The target was the bacterial S23 ribosomal protein.

Target sequence: MIDYRKYTVWQKSHQLVLEIYSLTAYFPESEKFNLVSQIKRAAVSIPTNIAEGCGRETQKELVRFLFISSGSAHELEYLLLLSKDLKYINQEKYEAASAKIIEIKKMLASLIRKINSTIH

Starting minibinder sequence: DELLQTMRDHLGVMTKEERRNAKEAMREALRLAKESKSKAEWIKRALALADEYEARSREAEGFLKLFIGEQTGDLEEIIRRLEEVLRLFEEFE

Structure prediction before any mutation:
């Protein structure tokens, strides 16, 4: 079992969650239980799946949860693009959040590849 | 193609049952794409499908969400890409 708090990707994804909560606070009230709910869920899933994977007994299980976390990062990236296109966030805010998601996606892919190489 | 390589790498460490569930989910996503009248309609349905898979197969949920997040094209491109993904699953049968 691994302490997930030691992973840089977890630390960055945790910080992203805090930023997403702040960012969506200004979305229209009509989206509170629709788009905002979906965005927050996707964001929270990134670090929670990393943490769950770190609590598992095998490297195969760890990779499984890192893959799920990567899926949530991709979902969040799309939802932020949609938010920009609906004009809930401006281009500058979208670009800043997207850059952090892209970094997290790359870190997850690299970590998955590294761990997979030890299983084969 | 980074998406297909990511999926290929993960398929290699999945069980036969996990691959079967993920393949079934991607087949359903393809069916929905062929039925949908717009990209926006398909994305809504595909995300709902991913949510349905959360309890049944976290791998299938992951594949659906990974795919959805990488699509920049129209429905015809989405269909073509889904067919590519399904051919990838066949390599592991």
């Amino acid at each position: 079992m691994i302490d997930y708090r030691k992973y840089t990707v977890w630390q960055k994804s945790h910080q992203l969650v805090l930023e997403i909560y702040s960012l969506t606070a200004y979305f229209p009230e009509s989206e509170k239980f629709n788009l905002v709910s979906q965005i927050k869920r996707a964001a929270v899933s990134i670090p929670t799946n990393i943490a769950e994977g770190c609590g598992r007994e095998t490297q195969k299980e760890l990779v499984r949860f890192l893959f799920i976390s990567s899926g949530s990062a991709h979902e969040l990236e799309y939802l932020l693009l949609l938010s920009k296109d609906l004009k809930y966030i401006n281009q500058e805010k979208y670009e800043a959040a997207s850059a952090k998601i892209i970094e997290i996606k790359k870190m997850l892919a690299s970590l998955i590849r590294k761990i997979n190489s030890t299983i084969h | 193609d980074e998406l297909l390589q990511t999926m290929r790498d993960h398929l290699g460490v999945m069980t036969k049952e996990e691959r079967r569930n993920a393949k079934e989910a991607m087949r359903e996503a393809l069916r929905l794409a062929k039925e949908s009248k717009s990209k926006a309609e398909w994305i809504k349905r595909a995300l709902a499908l991913a949510d349905e898979y959360e309890a049944r197969s976290r791998e299938a949920e992951g594949f659906l969400k990974l795919f959805i997040g990488e699509q920049t094209g129209d429905l015809e491109e989405i269909i073509r890409r889904l067919e590519e993904v399904l051919r990838l699953f066949e390599e592991f049968e």

All structures were computer models, and all effects on binding were predicted from those models rather than measured.

The first mutant changed binder histidine 10 to leucine and was predicted to fall behind its parent, the starting design. His10, in helix 1, had rested against target Val63 and Phe67, whereas the mutant could not be placed reliably on the target. Leucine would ordinarily suit such nonpolar neighbours, so the flat shape or polarity of the histidine ring may have mattered.

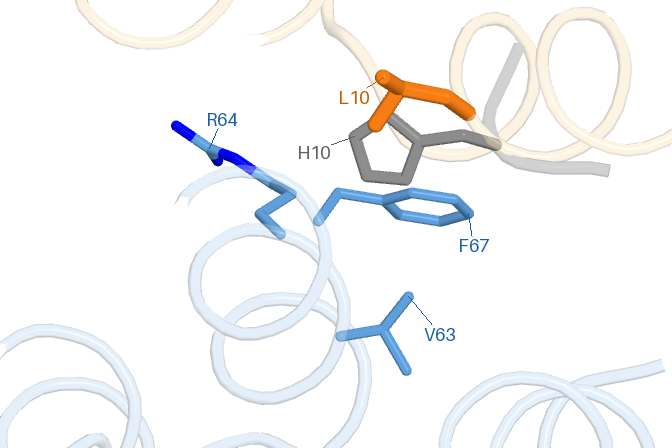
Binder histidine 10 (gray) to leucine (orange), with target Val63, Arg64 and Phe67 in blue. Here and below, any dashes link polar atoms that lie close in one sampled model; the text follows the consensus of the predictions, so the two can differ.

Changing leucine 66 to aspartate likely made the binder looser than the parent. Leu66, in helix 4, had lain against target Phe67 and His74, and with aspartate the model found no dependable binding arrangement. The probable cause was the cost of burying a charge beside those rings.

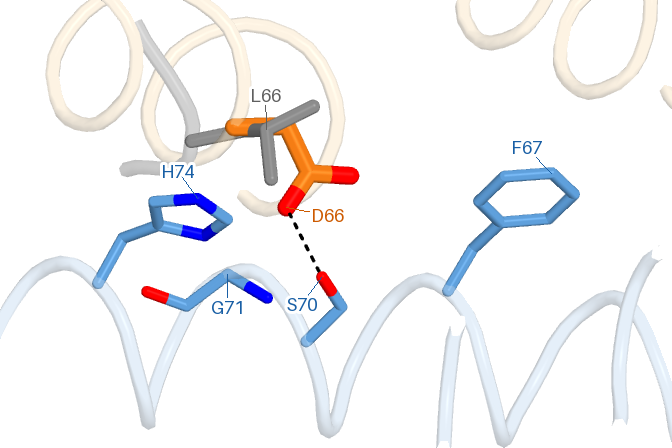
Binder leucine 66 to aspartate, with target Phe67, Ser70, Gly71 and His74.

Glutamate 59 to leucine was a predicted improvement, and this mutant became the parent. Glu59, in helix 4, had both packed against target Arg64 and formed a salt bridge with it. Leucine kept the packing, while binder Glu18 in helix 2 took over the salt bridge. This division may have suited the arginine, giving its hydrocarbon stem a nonpolar neighbour while its charged tip remained paired.

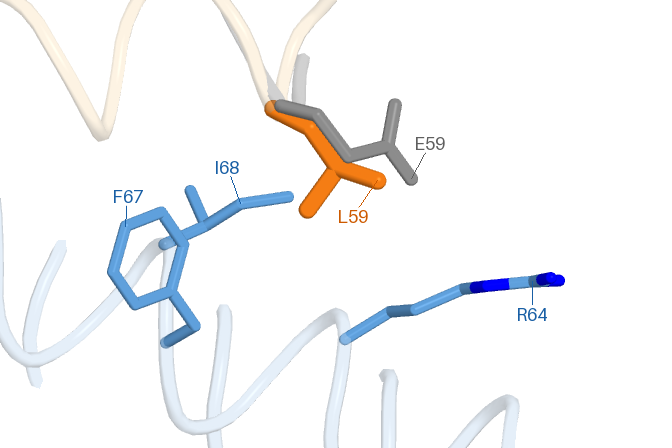
Binder glutamate 59 to leucine, with target Arg64, Phe67 and Ile68.

Computationally, the mutant carrying leucine 59 to valine bound comparably to the parent. The shorter side chain lost the packing against target Arg64 and only grazed Phe67, but binder Met14 gained a contact with that phenylalanine, perhaps offsetting the loss. Leu59 was retained.

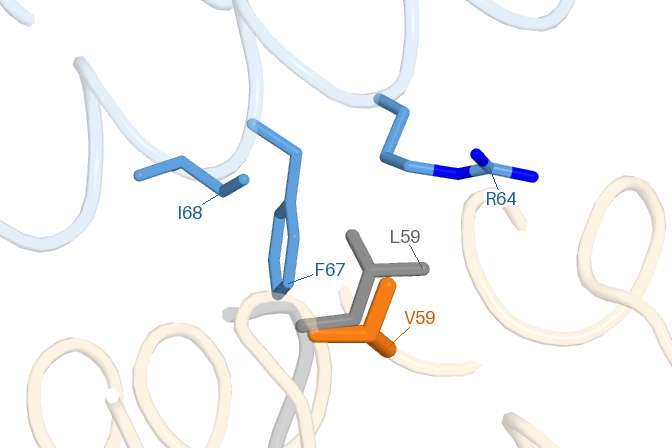
Binder leucine 59 to valine, with target Arg64, Phe67 and Ile68.

The glutamate 18 to tyrosine mutant was expected to come out far behind the parent if tested. It removed the carboxylate that now paired with target Arg64, and the modelled complex became uncertain. With leucine at position 59, the binder apparently depended on Glu18 to balance that positive charge.

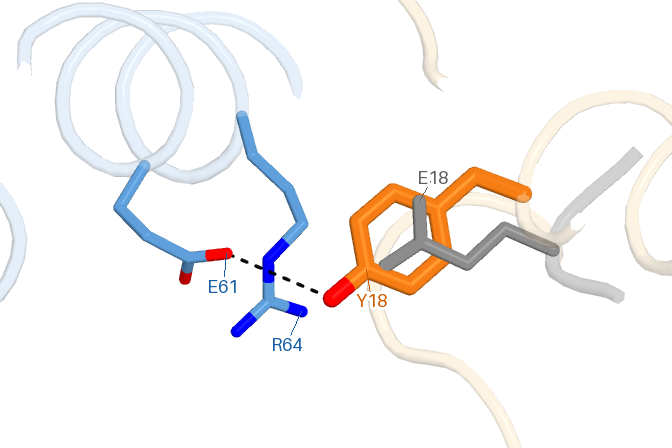
Binder glutamate 18 to tyrosine, with target Glu61 and Arg64.

Two changes made together, leucine 47 to phenylalanine and glycine 62 to alanine, gave a binder predicted to be tighter than the parent, and both were carried forward. In helix 3, Phe47 kept the leucine's contact with target Glu75 and also reached Tyr78. In helix 4, Gly62 had only brushed target Phe67 and Gly71, whereas alanine settled against Phe67 and Ile68. Binder Val13 also gained a contact with target Lys60. Both larger side chains plausibly filled space at the interface, but their contributions could not be separated.

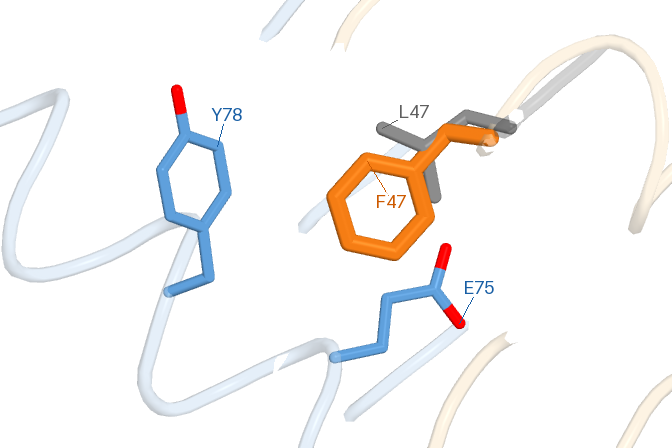
Binder leucine 47 to phenylalanine, with target Glu75 and Tyr78.

Glutamate 18 to tyrosine, repeated in the new parent, was again likely a large setback. The salt bridge to target Arg64 was lost, and no reliable complex emerged. The added packing elsewhere evidently could not stand in for this charge pair.

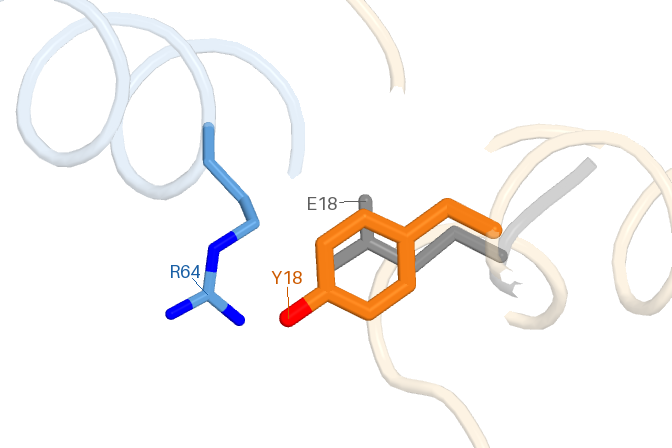
Binder glutamate 18 to tyrosine, with target Arg64.

In the computation, the mutant carrying leucine 66 to isoleucine bound far more favorably than the parent and replaced it. Leucine had touched target Phe67 and His74; isoleucine kept His74 but otherwise lay against Ser70 and Gly71. Because isoleucine branches next to the backbone, it may have fitted more closely over these small residues. The surrounding interface also shifted. Binder Val13 gained contacts with target Arg64 and Phe67, and binder Phe47 with target His74, while binder Ala62 and Phe63 left target Phe67 and binder His10 left target Ile112. The benefit may therefore have reflected a wider reseating of the binder.

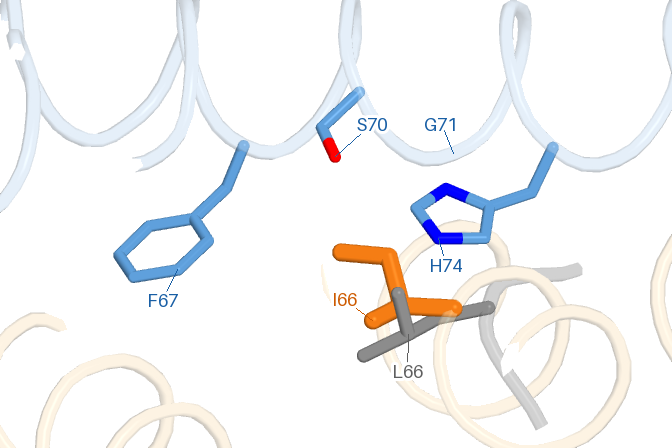
Binder leucine 66 to isoleucine, with target Phe67, Ser70, Gly71 and His74.

Glutamate 18 to lysine was predicted to leave the binder far behind the parent. A positive charge now stood near target Arg64 in place of the salt bridge. Binder Val13 lost its packing against target Lys60 and Val63 and its backbone hydrogen bond to Arg64, and renewed contacts from binder Ala62, Phe63 and Ile66 to target Phe67 did not compensate. Together with the tyrosine mutants, this pointed to a need for negative charge at position 18.

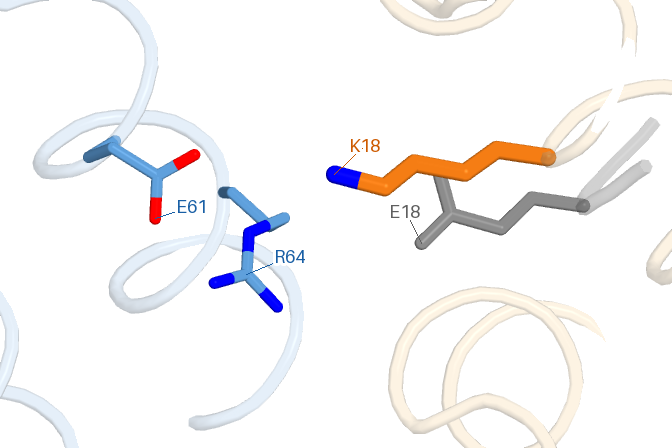
Binder glutamate 18 to lysine, with target Glu61 and Arg64.

Glutamate 70 to phenylalanine made the modelled binding neither tighter nor looser, and was not adopted. Glu70, in helix 4, had packed against target His74 and hydrogen-bonded to it, and phenylalanine preserved only the packing. Either the hydrogen bond was worth little or the aromatic contact made up for it.

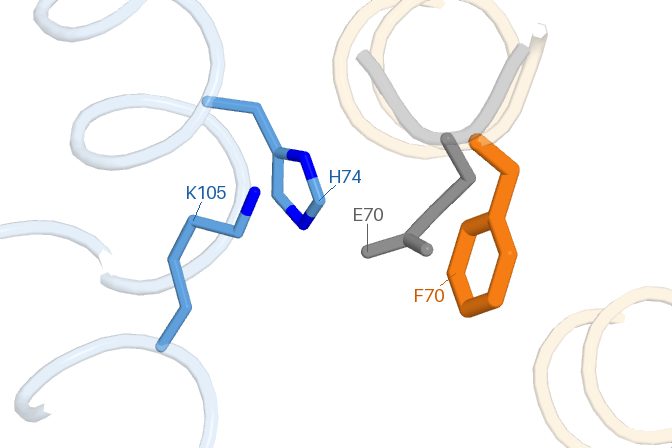
Binder glutamate 70 to phenylalanine, with target His74 and Lys105.

Aspartate 51 to asparagine was likely a wash. In the parent, Asp51 of helix 3 sat near the like charge of target Glu75, and the neutral amide replaced that pairing with a hydrogen bond. The contacts did not explain why this seemingly helpful exchange brought no gain, and Asp51 stayed.

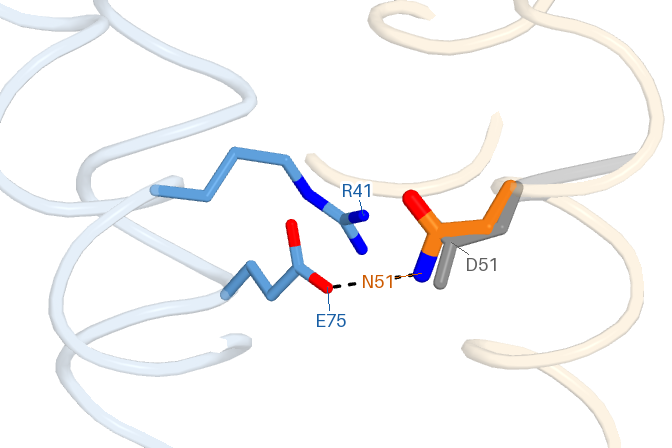
Binder aspartate 51 to asparagine, with target Arg41 and Glu75.

The mutant carrying arginine 58 to valine was computed to bind about as well as the parent, which was kept. Both side chains packed against target Ile68 from helix 4, and binder Asp9 gained a hydrogen bond to target Asn116 in the mutant. The length and charge of the arginine thus appeared dispensable.

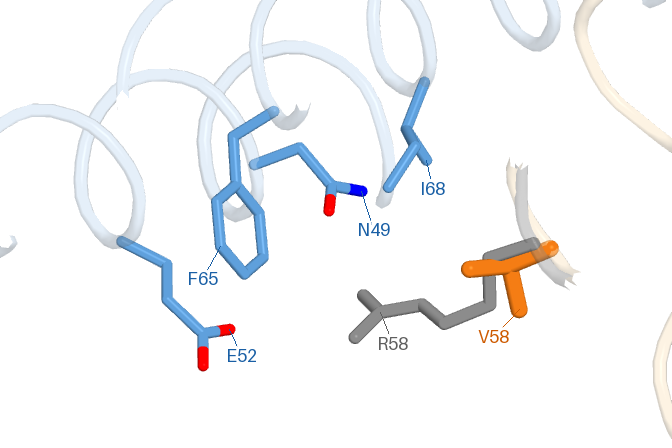
Binder arginine 58 to valine, with target Asn49, Glu52, Phe65 and Ile68.

A mutant combining isoleucine 43 to tyrosine with glycine 69 to tyrosine was expected to trail the parent. Tyr43, in helix 3, met target Tyr78 as isoleucine had. Gly69, in helix 4, had made only glancing contact with target His74, Glu77 and Lys105, whereas Tyr69 pressed against His74, Glu77, Tyr78 and Leu81. Despite the broader contact, the added bulk may have crowded this region, although neither change could be blamed individually.

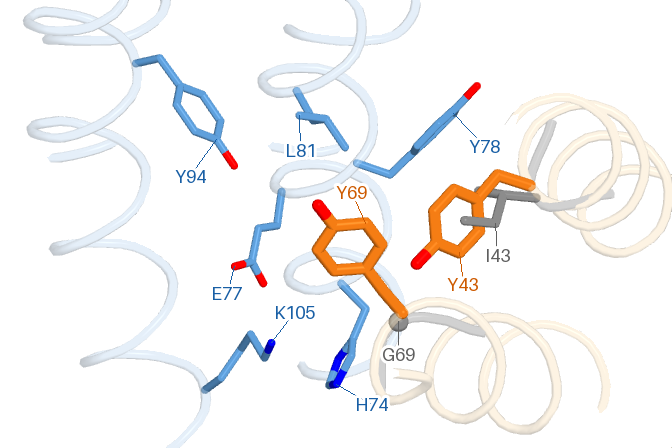
Binder glycine 69 to tyrosine and isoleucine 43 to tyrosine, with target His74, Glu77, Tyr78, Leu81, Tyr94 and Lys105.

Leucine 59 to tyrosine was predicted to loosen binding relative to the parent. Tyrosine kept the leucine's contacts with target Arg64 and Ile68 and added a hydrogen bond to Arg64, so the contacts alone did not account for the result. Since leucine had outperformed glutamate and valine had matched leucine, the site seemed to prefer a compact aliphatic side chain.

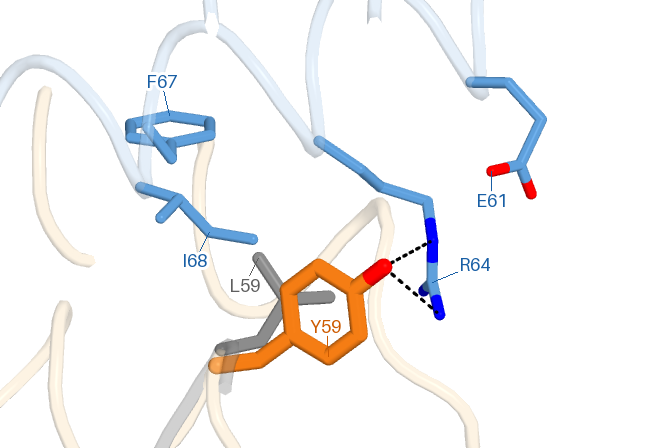
Binder leucine 59 to tyrosine, with target Glu61, Arg64, Phe67 and Ile68.

Arginine 58 to glutamine likely made no real difference and was not carried forward. Glutamine lay against target Ile68 just as arginine and valine had, suggesting that charged, polar and nonpolar side chains could all supply this contact.

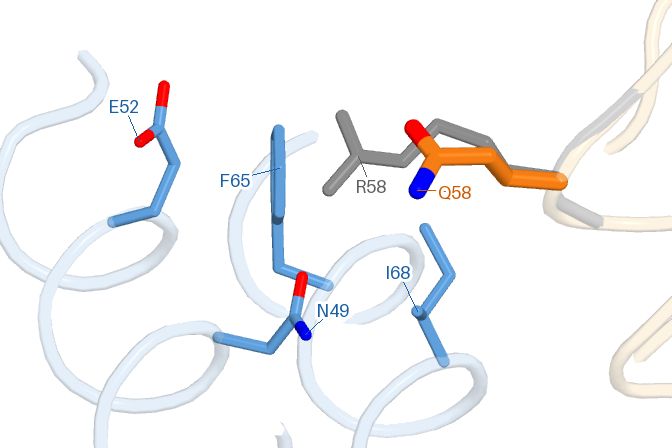
Binder arginine 58 to glutamine, with target Asn49, Glu52, Phe65 and Ile68.

Computationally, the mutant carrying both phenylalanine 47 to aspartate and glutamate 70 to aspartate bound far less favorably than the parent. Phe47 had spanned target His74, Glu75 and Tyr78, but Asp47 made no lasting contact. The shorter Asp70 lost the hydrogen bond to target His74 and scarcely reached it. Binder Val13 also lost its packing against target Val63, Arg64 and Phe67, although binder Ala62 and Phe63 regained target Phe67 and binder Asp9 gained a backbone hydrogen bond with target Asn116. Replacing an aromatic ring with an acid near target Glu75 was a plausible cause, but neither change was examined alone.

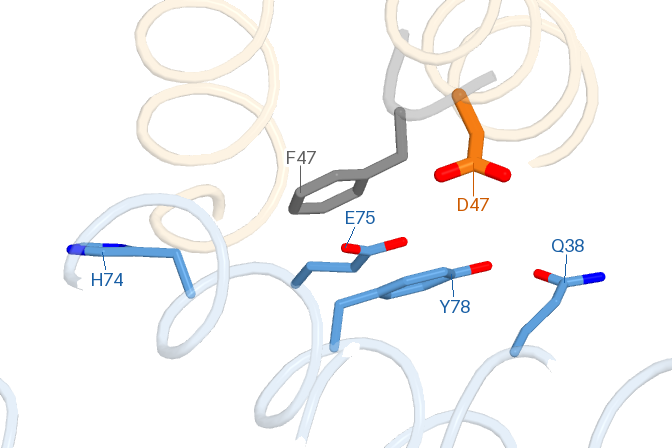
Binder phenylalanine 47 to aspartate, with target Gln38, His74, Glu75 and Tyr78.

The best design overall combined leucine 47 to phenylalanine, glutamate 59 to leucine, glycine 62 to alanine and leucine 66 to isoleucine. It was predicted to bind far better than the starting design, and its interface was modelled with confidence.

Final sequence: DELLQTMRDHLGVMTKEERRNAKEAMREALRLAKESKSKAEWIKRAFALADEYEARSRLAEAFLKIFIGEQTGDLEEIIRRLEEVLRLFEEFE

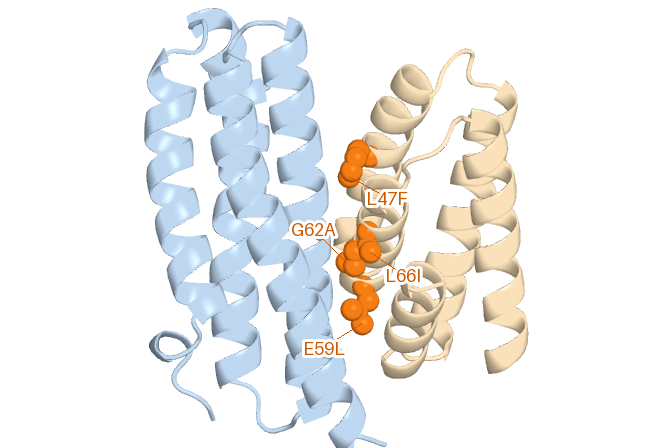
The whole final complex, with the target in pale blue, the binder in pale orange and the side chains that differ from the start as orange spheres.

Overall, the predictions favored a binder that covered the target helix from Lys60 to Tyr78 with closely fitting nonpolar side chains and paired the charge of target Arg64. The clearest preferences were for glutamate at binder position 18, opposite that arginine, and isoleucine at 66, over target Ser70, Gly71 and His74. Leucine or valine suited position 59, and phenylalanine at 47 and alanine at 62 were favored as a pair. Histidine was preferred to leucine at 10, beside target Phe67. Binder Val13, against target Lys60, Val63, Arg64 and Phe67, and binder Lys65, salt-bridged to target Glu75, also formed part of the interface but were never varied. Binder positions 51, 58 and 70 tolerated the single changes tried.

The predictions argued against tyrosine or lysine at binder position 18, aspartate at 66, and glutamate or tyrosine at 59. They also disfavored paired tyrosines at 43 and 69 and paired aspartates at 47 and 70. An extra hydrogen bond or a broader contact did not by itself improve predicted binding.